Side-chain changes in a nanobody designed against zebrafish Wdr83

Target, WD repeat domain-containing protein 83 (Wdr83) of Danio rerio: MAFPQPRPQAPQLPQHLWRTVDCQQGAVRAVRFNADGNYLLTCGSDKSLKLWSVSRGTLLKTYSGHGYEVLDADGSYDNSQLCSCSSDKTVILWDVASGQVTRKLRGHAGKVNCVQFNEEATVMLSGSIDGTVRCWDTRSRRMEPIQILDESQDGISSLKVSEHELLTGSVDGRVRRYDLRMGQLQVDYIGSPITCVCFSRDGQCTLSSSLDSTVRLLDKSTGEMLGEYSGHVNKGYKLDCCLTDKDTHVLSCSEDGHVYYWDLVEGSLTLKLPVGKAVVQSLSFHPTEPRLLTSMEGRVQVWGAEPEDAAENES

Starting nanobody: QVQLVETGGGLVQPGGSLRLSCTASGFTFSRYAMNWVRQAPGKGLEWLSEINYRGSNTKYADSVKGRFTISRDNAKNTLYLQMNSLQPDDTAVYFCAKRFTYYYTGSTLEVTFDYWGQGTQVTVSS

Folding the sequences together gives this model.
């Protein structure tokens, strides 16, 4: 009847470097876990998208077809498809296994900053500096968007999809949440240009980062600001923010070469993770484990909650 | 029991000025971005202005930009709208609002909101 006793735990935070990947893609503009967290995507200024094994750190495939730098990407839930967006004003749907372009979707009038599948991968959503979000049917041969959302008064910097909801961040300083089934839109005014938005894991809150060097947590249903996190530097770059796998901490990239961690409830700085001496451009948190990806210049780093010696047994 | 109480409306001549106030209760005012909207007779709601949590950023509709100024005093739970150079087409009931919801009706974007008072009437007549 021996069983491990649960003990009070400090939150397990990814602070130990496990792996560095030199992507050979120029600057890596975005790094993303796939849906199950076993693979990662790197979006290169050299116009390439690459897929990597997280556990082995090995390149699995290179996707070439964009005419300018790749700015964001996402993987479908079943790992069969990828989508990507670029300064070339296009969205590309890829077949993962063959590496072939399934569709190259045009229509945005400016560079496309963000892209994501919905949960079922029946739709891709893209956001552009042209101020629109466009919805594309993945199953149709039609090359026109099935819907265009143009409520924004300035460029779209970030979008996230959860269930039937779409969350967008705009340079106009507003976070918008669309209920796509009911045709409703709620608007929260942050004030400064938004760089990243996301939902909390429990779906009850939204998080936004903005160019006033502040990350804010809002109650989704009321718009109440529940937390305000600062001390990092975000003044000129589209930097990522997120919540940890268990919604215990808020993270942000920073122009000073760190990833900042704040306690969600207390709002106090918990960790200032030194990544390097350049802008930390992008981050991605593992869906279910305390594991973090960071990008800085042309390198991606994988961080875990335990020292590298323990991590070597997992590969 | 959220309450928003607008005051400061009245009758003015074209070119005149008014300052509207909105006193908030029943919620933590400083934790919300706030808005001014208006409804002219026989017309729908028109968004005018918004201000963020601390008052550091503001936005205005083109129709009022340069003439109206939104501000807030979080210590007094009060939102303000200074209106200058008023014209007859500024005649409306003015409401302050927290967050409100937009709905599509066909191709038209409509507005409703959950938190308003009776508003304050502004009449600009020559």
């Amino acid at each position: 009847m021996a069983f491990p006793q649960p003990r009070p735990q400090a939150p397990q935070l990814p602070q130990h470097l496990w792996r560095t990947v030199d992507c050979q893609q120029g600057a890596v503009r975005a790094v993303r876990f796939n849906a199950d967290g076993n693979y990662l995507l790197t979006c290169g200024s050299d116009k390439s998208l690459k897929l990597w094994s997280v556990s082995r750190g090995t390149l699995l495939k290179t996707y070439s077809g964009h005419g300018y730098e790749v700015l964001d990407a996402d993987g479908s839930y079943d790992n069969s498809q990828l989508c990507s967006c670029s300064s070339d004003k296009t969205v590309i749907l890829w077949d993962v296994a063959s590496g072939q372009v399934t569709r190259k979707l045009r229509g945005h009038a400016g560079k496309v900053n963000c892209v994501q599948f919905n949960e079922e991968a029946t739709v891709m959503l893209s956001g552009s500096i042209d101020g629109t979000v466009r919805c594309w049917d993945t199953r149709s041969r039609r090359m026109e968007p099935i819907q265009i959302l143009d409520e924004s008064q300035d460029g779209i910097s970030s979008l996230k999809v959860s269930e039937h909801e779409l969350l967008t961040g705009s340079v106009d300083g507003r976070v918008r949440r669309y209920d796509l089934r009911m045709g409703q839109l709620q608007v929260d005014y942050i004030g400064s240009p938004i760089t990243c938005v996301c939902f909390s894991r429990d779906g009850q809150c939204t998080l936004s980062s903005s160019l006033d060097s502040t990350v804010r947590l809002l109650d989704k249903s009321t718009g109440e600001m529940l937390g305000e996190y600062s001390g990092h530097v975000n003044k000129g770059y589209k930097l990522d923010c997120c919540l940890t796998d268990k919604d215990t901490h808020v993270l942000s990239c920073s122009e000073d070469g760190h990833v900042y961690y704040w306690d969600l409830v207390e709002g106090s700085l918990t960790l200032k993770l030194p990544v390097g001496k350049a802008v930390v451009q992008s981050l991605s948190f593992h869906p279910t484990e305390p594991r973090l990806l960071t990008s800085m210049e042309g390198r991606v780093q994988v961080w875990g909650a335990e020292p590298e010696d323990a991590a070597e047994n997992e590969s | 029991q959220v309450q928003l109480v607008e005051t400061g409306g009245g009758l003015v001549q074209p070119g005149g000025s008014l300052r509207l106030s909105c006193t908030a209760s029943g919620f933590t005012f400083s934790r919300y971005a706030m808005n001014w909207v208006r409804q002219a007779p026989g017309k729908g709601l028109e968004w005018l202005s918004e201000i963020n949590y601390r008052g550091s950023n503001t936005k205005y509709a083109d129709s009022v930009k340069g003439r109206f100024t939104i501000s807030r005093d979080n210590a007094k739970n009060t939102l303000y709208l200074q209106m200058n150079s008023l014209q007859p087409d500024d005649t409306a009931v003015y409401f302050c609002a927290k967050r409100f919801t937009y709905y599509y009706t066909g191709s038209t974007l409509e507005v409703t909101f959950d938190y308003w008072g009776q508003g304050t009437q502004v009449t600009v007549s020559s």

The site comprised target strand residues between Arg174 and Tyr189, the loop at Ile190 and Gly191, a strand-and-loop stretch from Arg216 to Glu228, and the loop residue Glu151. Numbering is sequential along each chain and follows no antibody scheme. Residues belong to the nanobody unless marked as the target's. All structures and binding effects described here were predicted, and none was measured. Each step modified the parent, the best design up to that point, and was compared with it.

1. Threonine was put in place of Tyr103, a CDR3 residue that lay against target Gln184. Computed binding stayed about level, and the parent was kept. Thr103 only grazed target Gly183 and Gln184. Neighboring Tyr104 lost its hydrogen bond to target Glu151 but settled against target Leu149, Gln184 and Leu185, which may have compensated.

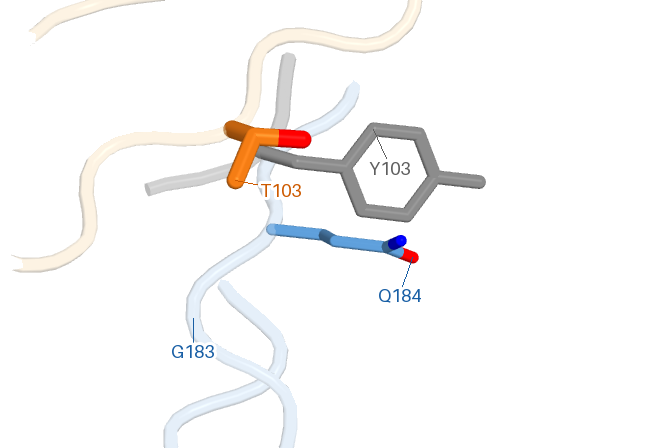
Threonine (orange) in place of Tyr103 (gray), beside target Gly183 and Gln184 (blue). These views use one predicted model apiece and draw its polar contacts as dashes; the text goes by what most predictions agree on, which may be fewer bonds.

2. In CDR2, tyrosine was tried in place of Asn57, which touched target Tyr189 and Gly191. The variant was neither a better nor a poorer predicted binder and was set aside. The ring kept both contacts and reached target Ser192, but Lys59 left target Tyr189 and sat near the like-charged target Arg174, possibly offsetting any gain.

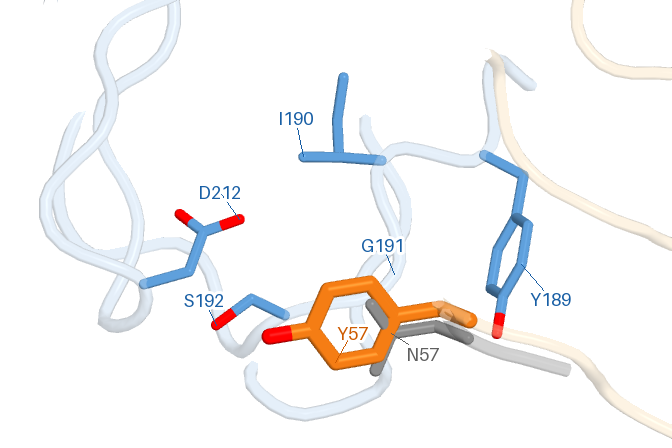
Tyrosine in place of Asn57, with target Tyr189, Gly191 and Ser192.

3. Alanine was introduced in place of Arg54, the CDR2 residue salt-bridged to target Glu228. Predicted binding hardly moved, so the parent stood. Ala54 had no lasting contact, while Tyr32 and Thr101 gained hydrogen bonds to target Glu224 and Gln186, respectively. The bridge apparently contributed little, as is common for ion pairs exposed to water.

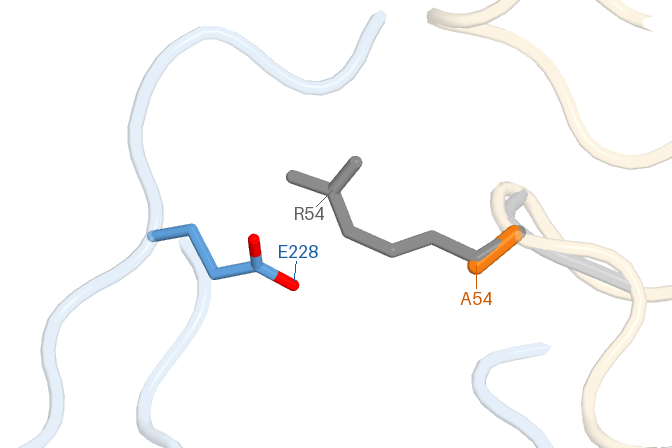
Alanine in place of Arg54, with target Glu228.

4. CDR3 received arginine in place of Tyr104, tryptophan in place of Leu109 and isoleucine in place of Val111. Tyr104 had hydrogen-bonded to target Glu151 and the backbone of target Gly183, Leu109 had brushed target Glu151, and Val111 had no regular partner. Computed binding went up, and this design became the parent. Arg104 kept the backbone bond and formed a salt bridge with target Glu151. Trp109 hydrogen-bonded to the same glutamate and spread over target Tyr178, Gly183, Gln184 and Leu185, whereas Ile111 stayed out of contact. The broad indole plausibly covered surface that leucine could not, although no change was tested alone.

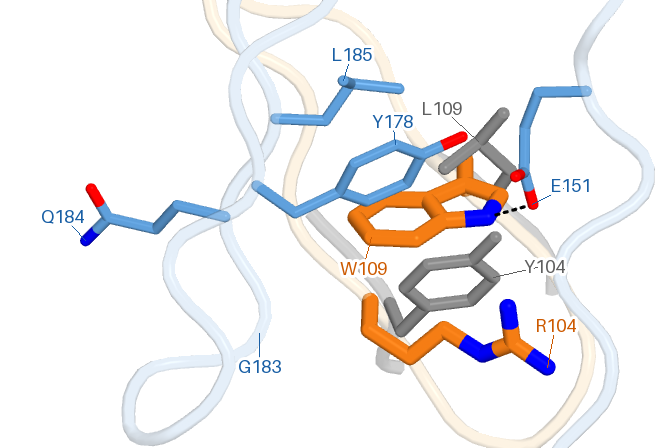
Arginine in place of Tyr104 and tryptophan in place of Leu109, with target Glu151, Tyr178 and Gly183 to Leu185.

5. This step combined glutamine in place of Glu50, leucine in place of Thr58 and glutamine in place of Arg99. In CDR2, Glu50 had paired with target Arg174, and the Thr58 backbone had bonded to target Tyr189. In CDR3, Arg99 had paired with target Asp188 and hydrogen-bonded to target Gln186 and the backbone of target Lys220 and Ser221. By the model, the variant was far less likely to bind, and it was dropped. It could not be placed reliably on the target. Removing two salt bridges at once was a plausible cause.

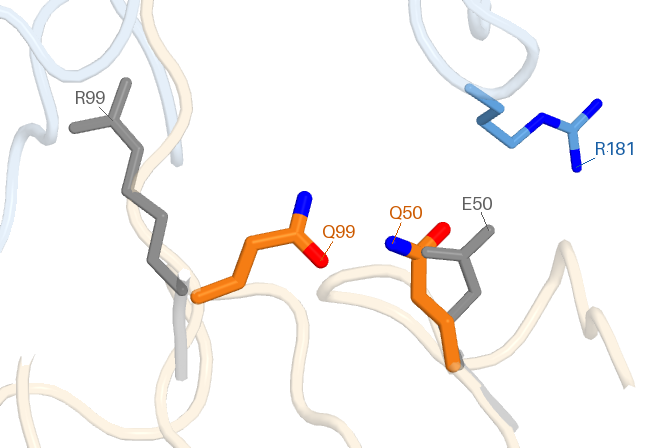
Glutamines in place of Arg99 and Glu50, with target Arg181 and the parent superposed on the new pose.

6. Alanine went in place of Arg99, glutamine in place of Tyr102 and arginine in place of Trp109. Arg99 had held target Asp188 and the loop around target Ser221, and Trp109 had covered the patch by target Tyr178. Tyr102 had rested on target Leu185 and Val187, pairing backbones with the former. Computed binding went down sharply, and the parent was retained. The binding geometry was too uncertain to yield contacts. The loss of large, well-engaged CDR3 side chains was probably responsible, in unknown shares.

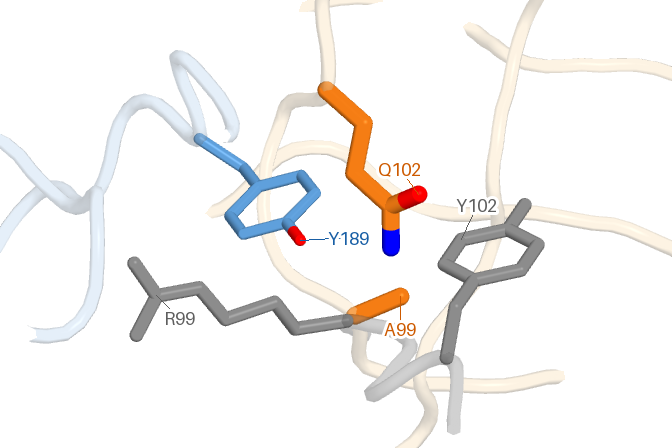
Alanine in place of Arg99 and glutamine in place of Tyr102, with target Tyr189 and the parent overlaid on the new pose.

7. The changes were tyrosine in place of Asn35, lysine in place of Arg54, and serines in place of Asn57 and Lys59. Asn35, in CDR1, had lacked a stable contact, and Arg54 had paired with target Glu228. Asn57 had touched target Tyr189 and Gly191, and Lys59 target Asp172 and Tyr189. The result was a slightly better predicted binder and became the parent. Tyr35 skimmed target Val187 to Tyr189, and Lys54 preserved the salt bridge. Ser57 hydrogen-bonded to the backbone of target Gly191, and Ser59 to target Arg174. These bonds, and the removal of a positive charge near that arginine, may have helped together.

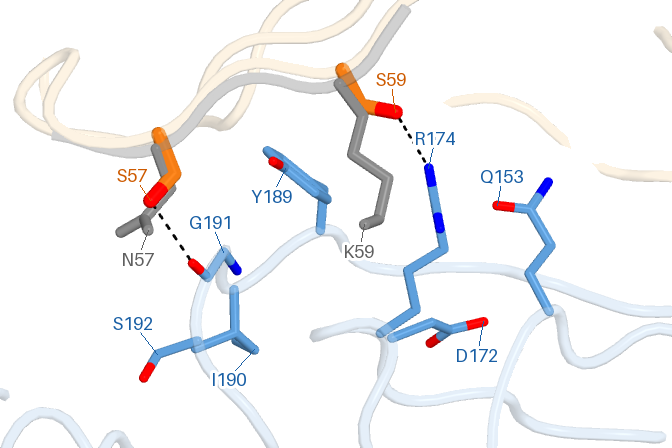
Serines in place of Asn57 and Lys59, with target Asp172, Arg174, Tyr189 and Gly191.

8. Asparagine was put in place of Arg99, still the partner of target Asp188, and serine in place of Arg104, which in this parent contacted only target Gly183. The pair was computed to be unfavorable and was not kept. Ser104 preserved the contacts at its position, but Asn99 replaced the arginine's whole network with a hydrogen bond to the backbone of target Thr222. Thr101 also lost hold of target Gln186. Position 99 seemed the likelier cause, since asparagine lacks arginine's reach and charge, though it was not isolated.

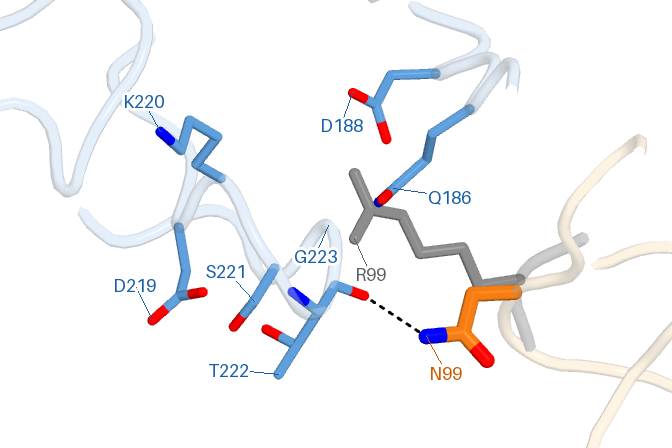
Asparagine in place of Arg99, with target Gln186, Asp188 and Lys220 to Gly223.

9. Lysine was tried in place of Ser57, with threonines in place of Lys98 and Tyr103. Ser57 had bonded to target Gly191, Lys98 in CDR3 had no persistent contact, and Tyr103 had leaned on target Gln184. The design was expected to be a weaker binder and was discarded. Lys57 still touched the target but lacked serine's hydrogen bond, Thr98 found no partner, and Thr103 made only light contact. Tyr53, Arg99 and Trp109 each lost some packing, suggesting a diffuse loosening that could not be assigned to one change.

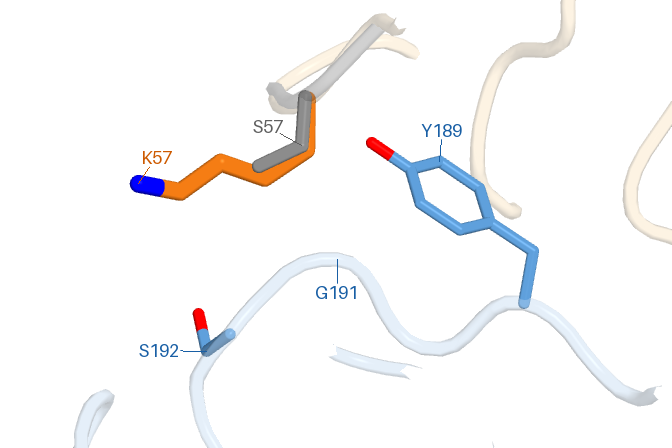
Lysine in place of Ser57, with target Tyr189, Gly191 and Ser192.

10. Tyrosine went in place of Thr101, which in CDR3 touched target Gln184 and hydrogen-bonded to target Gln186. The change was computed to be roughly neutral and was not adopted. Tyr101 lay against target Gln186, which lost its hydrogen bonds to positions 99 and 101 but gained one to the Phe100 backbone. The exchange appeared to be about even.

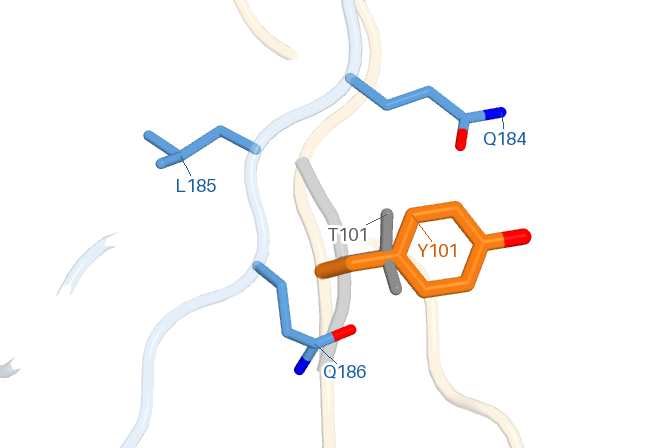
Tyrosine in place of Thr101, with target Gln184, Leu185 and Gln186.

11. Threonine in place of Tyr103, the neighbor of target Gln184, was combined with valine in place of Thr112, a CDR3 residue off the interface. Computed binding went up slightly, and both changes were carried forward. Thr103 grazed target Gly183 and Gln184, and Val112 remained off the interface. Elsewhere, Tyr35 gained a hydrogen bond to the backbone of target Tyr189, and Trp109 regained contact with target Tyr178. Because Thr103 alone had been neutral on the starting design, an indirect effect of Val112 on loop shape was possible but unproven.

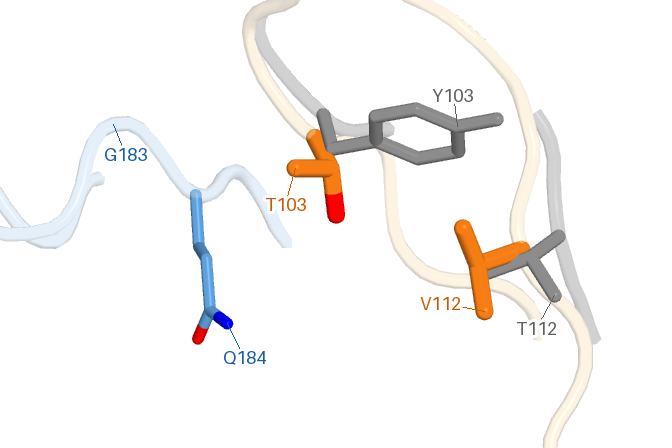
Threonine in place of Tyr103 and valine in place of Thr112, with target Gly183 and Gln184.

12. Leucine was introduced in place of Glu50, which formed a salt bridge with target Arg174 and touched target Tyr189. This gave a poorer predicted binder, so glutamate stayed. Leu50 still touched target Tyr189 but could not pair with the arginine. Tyr35 also lost its contacts with that tyrosine, although Ser57 gained a hydrogen bond to it. As a lone change, this suggested that position 50 needed charge as well as bulk.

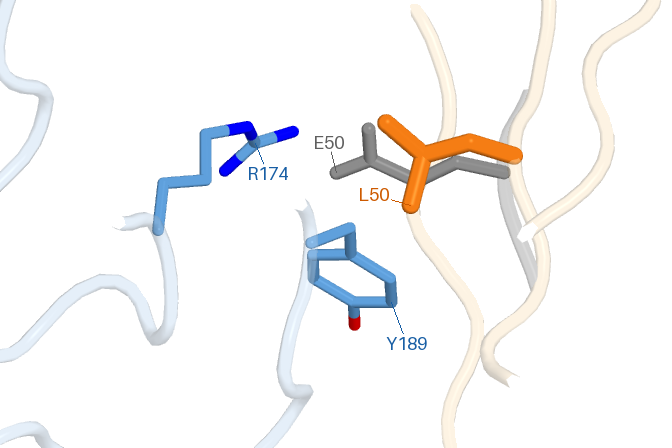
Leucine in place of Glu50, with target Arg174 and Tyr189.

13. Threonines were put in place of Ala33, a CDR1 residue just reaching target Tyr189, and Val112, which lacked a target partner. The variant was probably a poorer predicted binder and was not retained. Thr33 pressed against target Tyr189 and bonded to its backbone, while Tyr35 lost those same contacts and Thr112 made none. Positions 33 and 35 may have competed, or the reversion at 112 may have carried a cost.

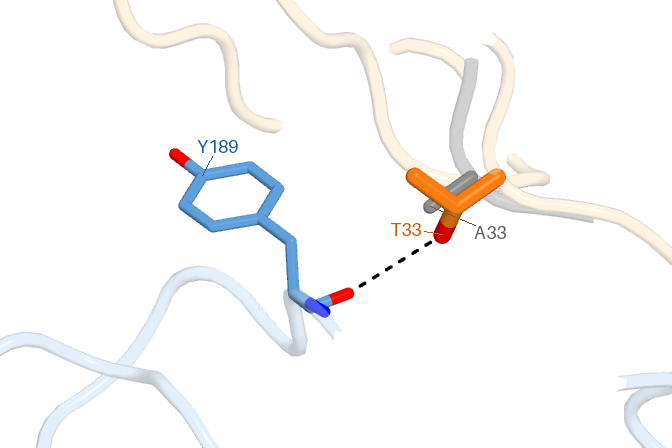
Threonine in place of Ala33, with target Tyr189.

14. Lysine went in place of Tyr35, which bonded to the backbone of target Tyr189, and glutamate in place of Ser59, which bonded to target Arg174. By the model, binding was about as likely as before, and the parent remained. Lys35 only brushed target Val187, and Glu59 touched target Tyr189 without pairing with target Arg174. The contacts did not explain why losing both hydrogen bonds was tolerated.

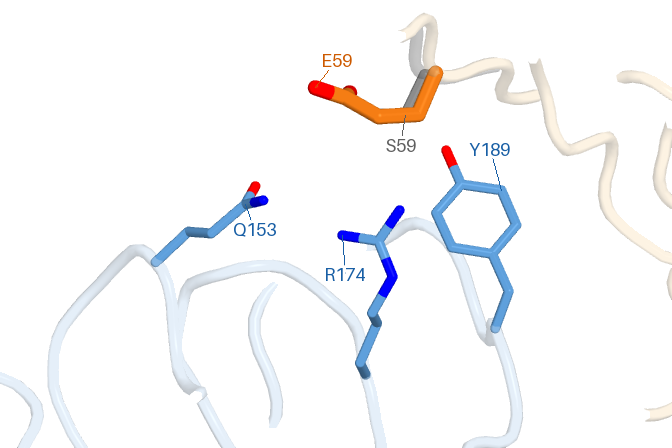
Glutamate in place of Ser59, with target Gln153, Arg174 and Tyr189.

The best design carried the changes from steps 4, 7 and 11. It had a confidently modelled interface and was expected to be a far stronger binder than the starting nanobody.

Final nanobody: QVQLVETGGGLVQPGGSLRLSCTASGFTFSRYAMYWVRQAPGKGLEWLSEINYKGSSTSYADSVKGRFTISRDNAKNTLYLQMNSLQPDDTAVYFCAKRFTYTRTGSTWEIVFDYWGQGTQVTVSS

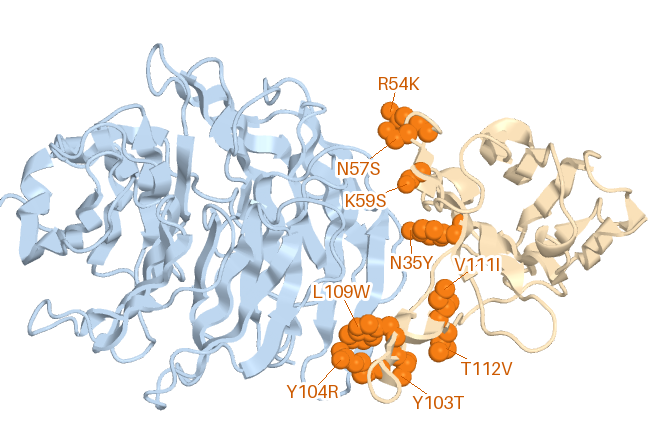
The final complex, with the target pale blue, the nanobody pale orange and the side chains differing from the start as orange spheres.

Overall, the predictions favored complementary charges at two anchors: glutamate at 50 facing target Arg174 and, judging from combined changes, arginine at 99 reaching target Asp188 and the adjacent loop. They also favored designs with aromatic residues along the strand from target Gly183 to Val187, namely Tyr102 and Trp109, with backbone pairing at 102 and 104. Small polar side chains appeared to suit 57 and 59, though both tolerated alternatives, as did 35, 54, 101 and 103. Arg31, Tyr32, Asn52 and Tyr53 supplied further contacts but were never varied. The predictions argued against neutralizing either anchor or stripping CDR3 of its large contacting side chains, and more tentatively against lysine at 57 and threonine at 33.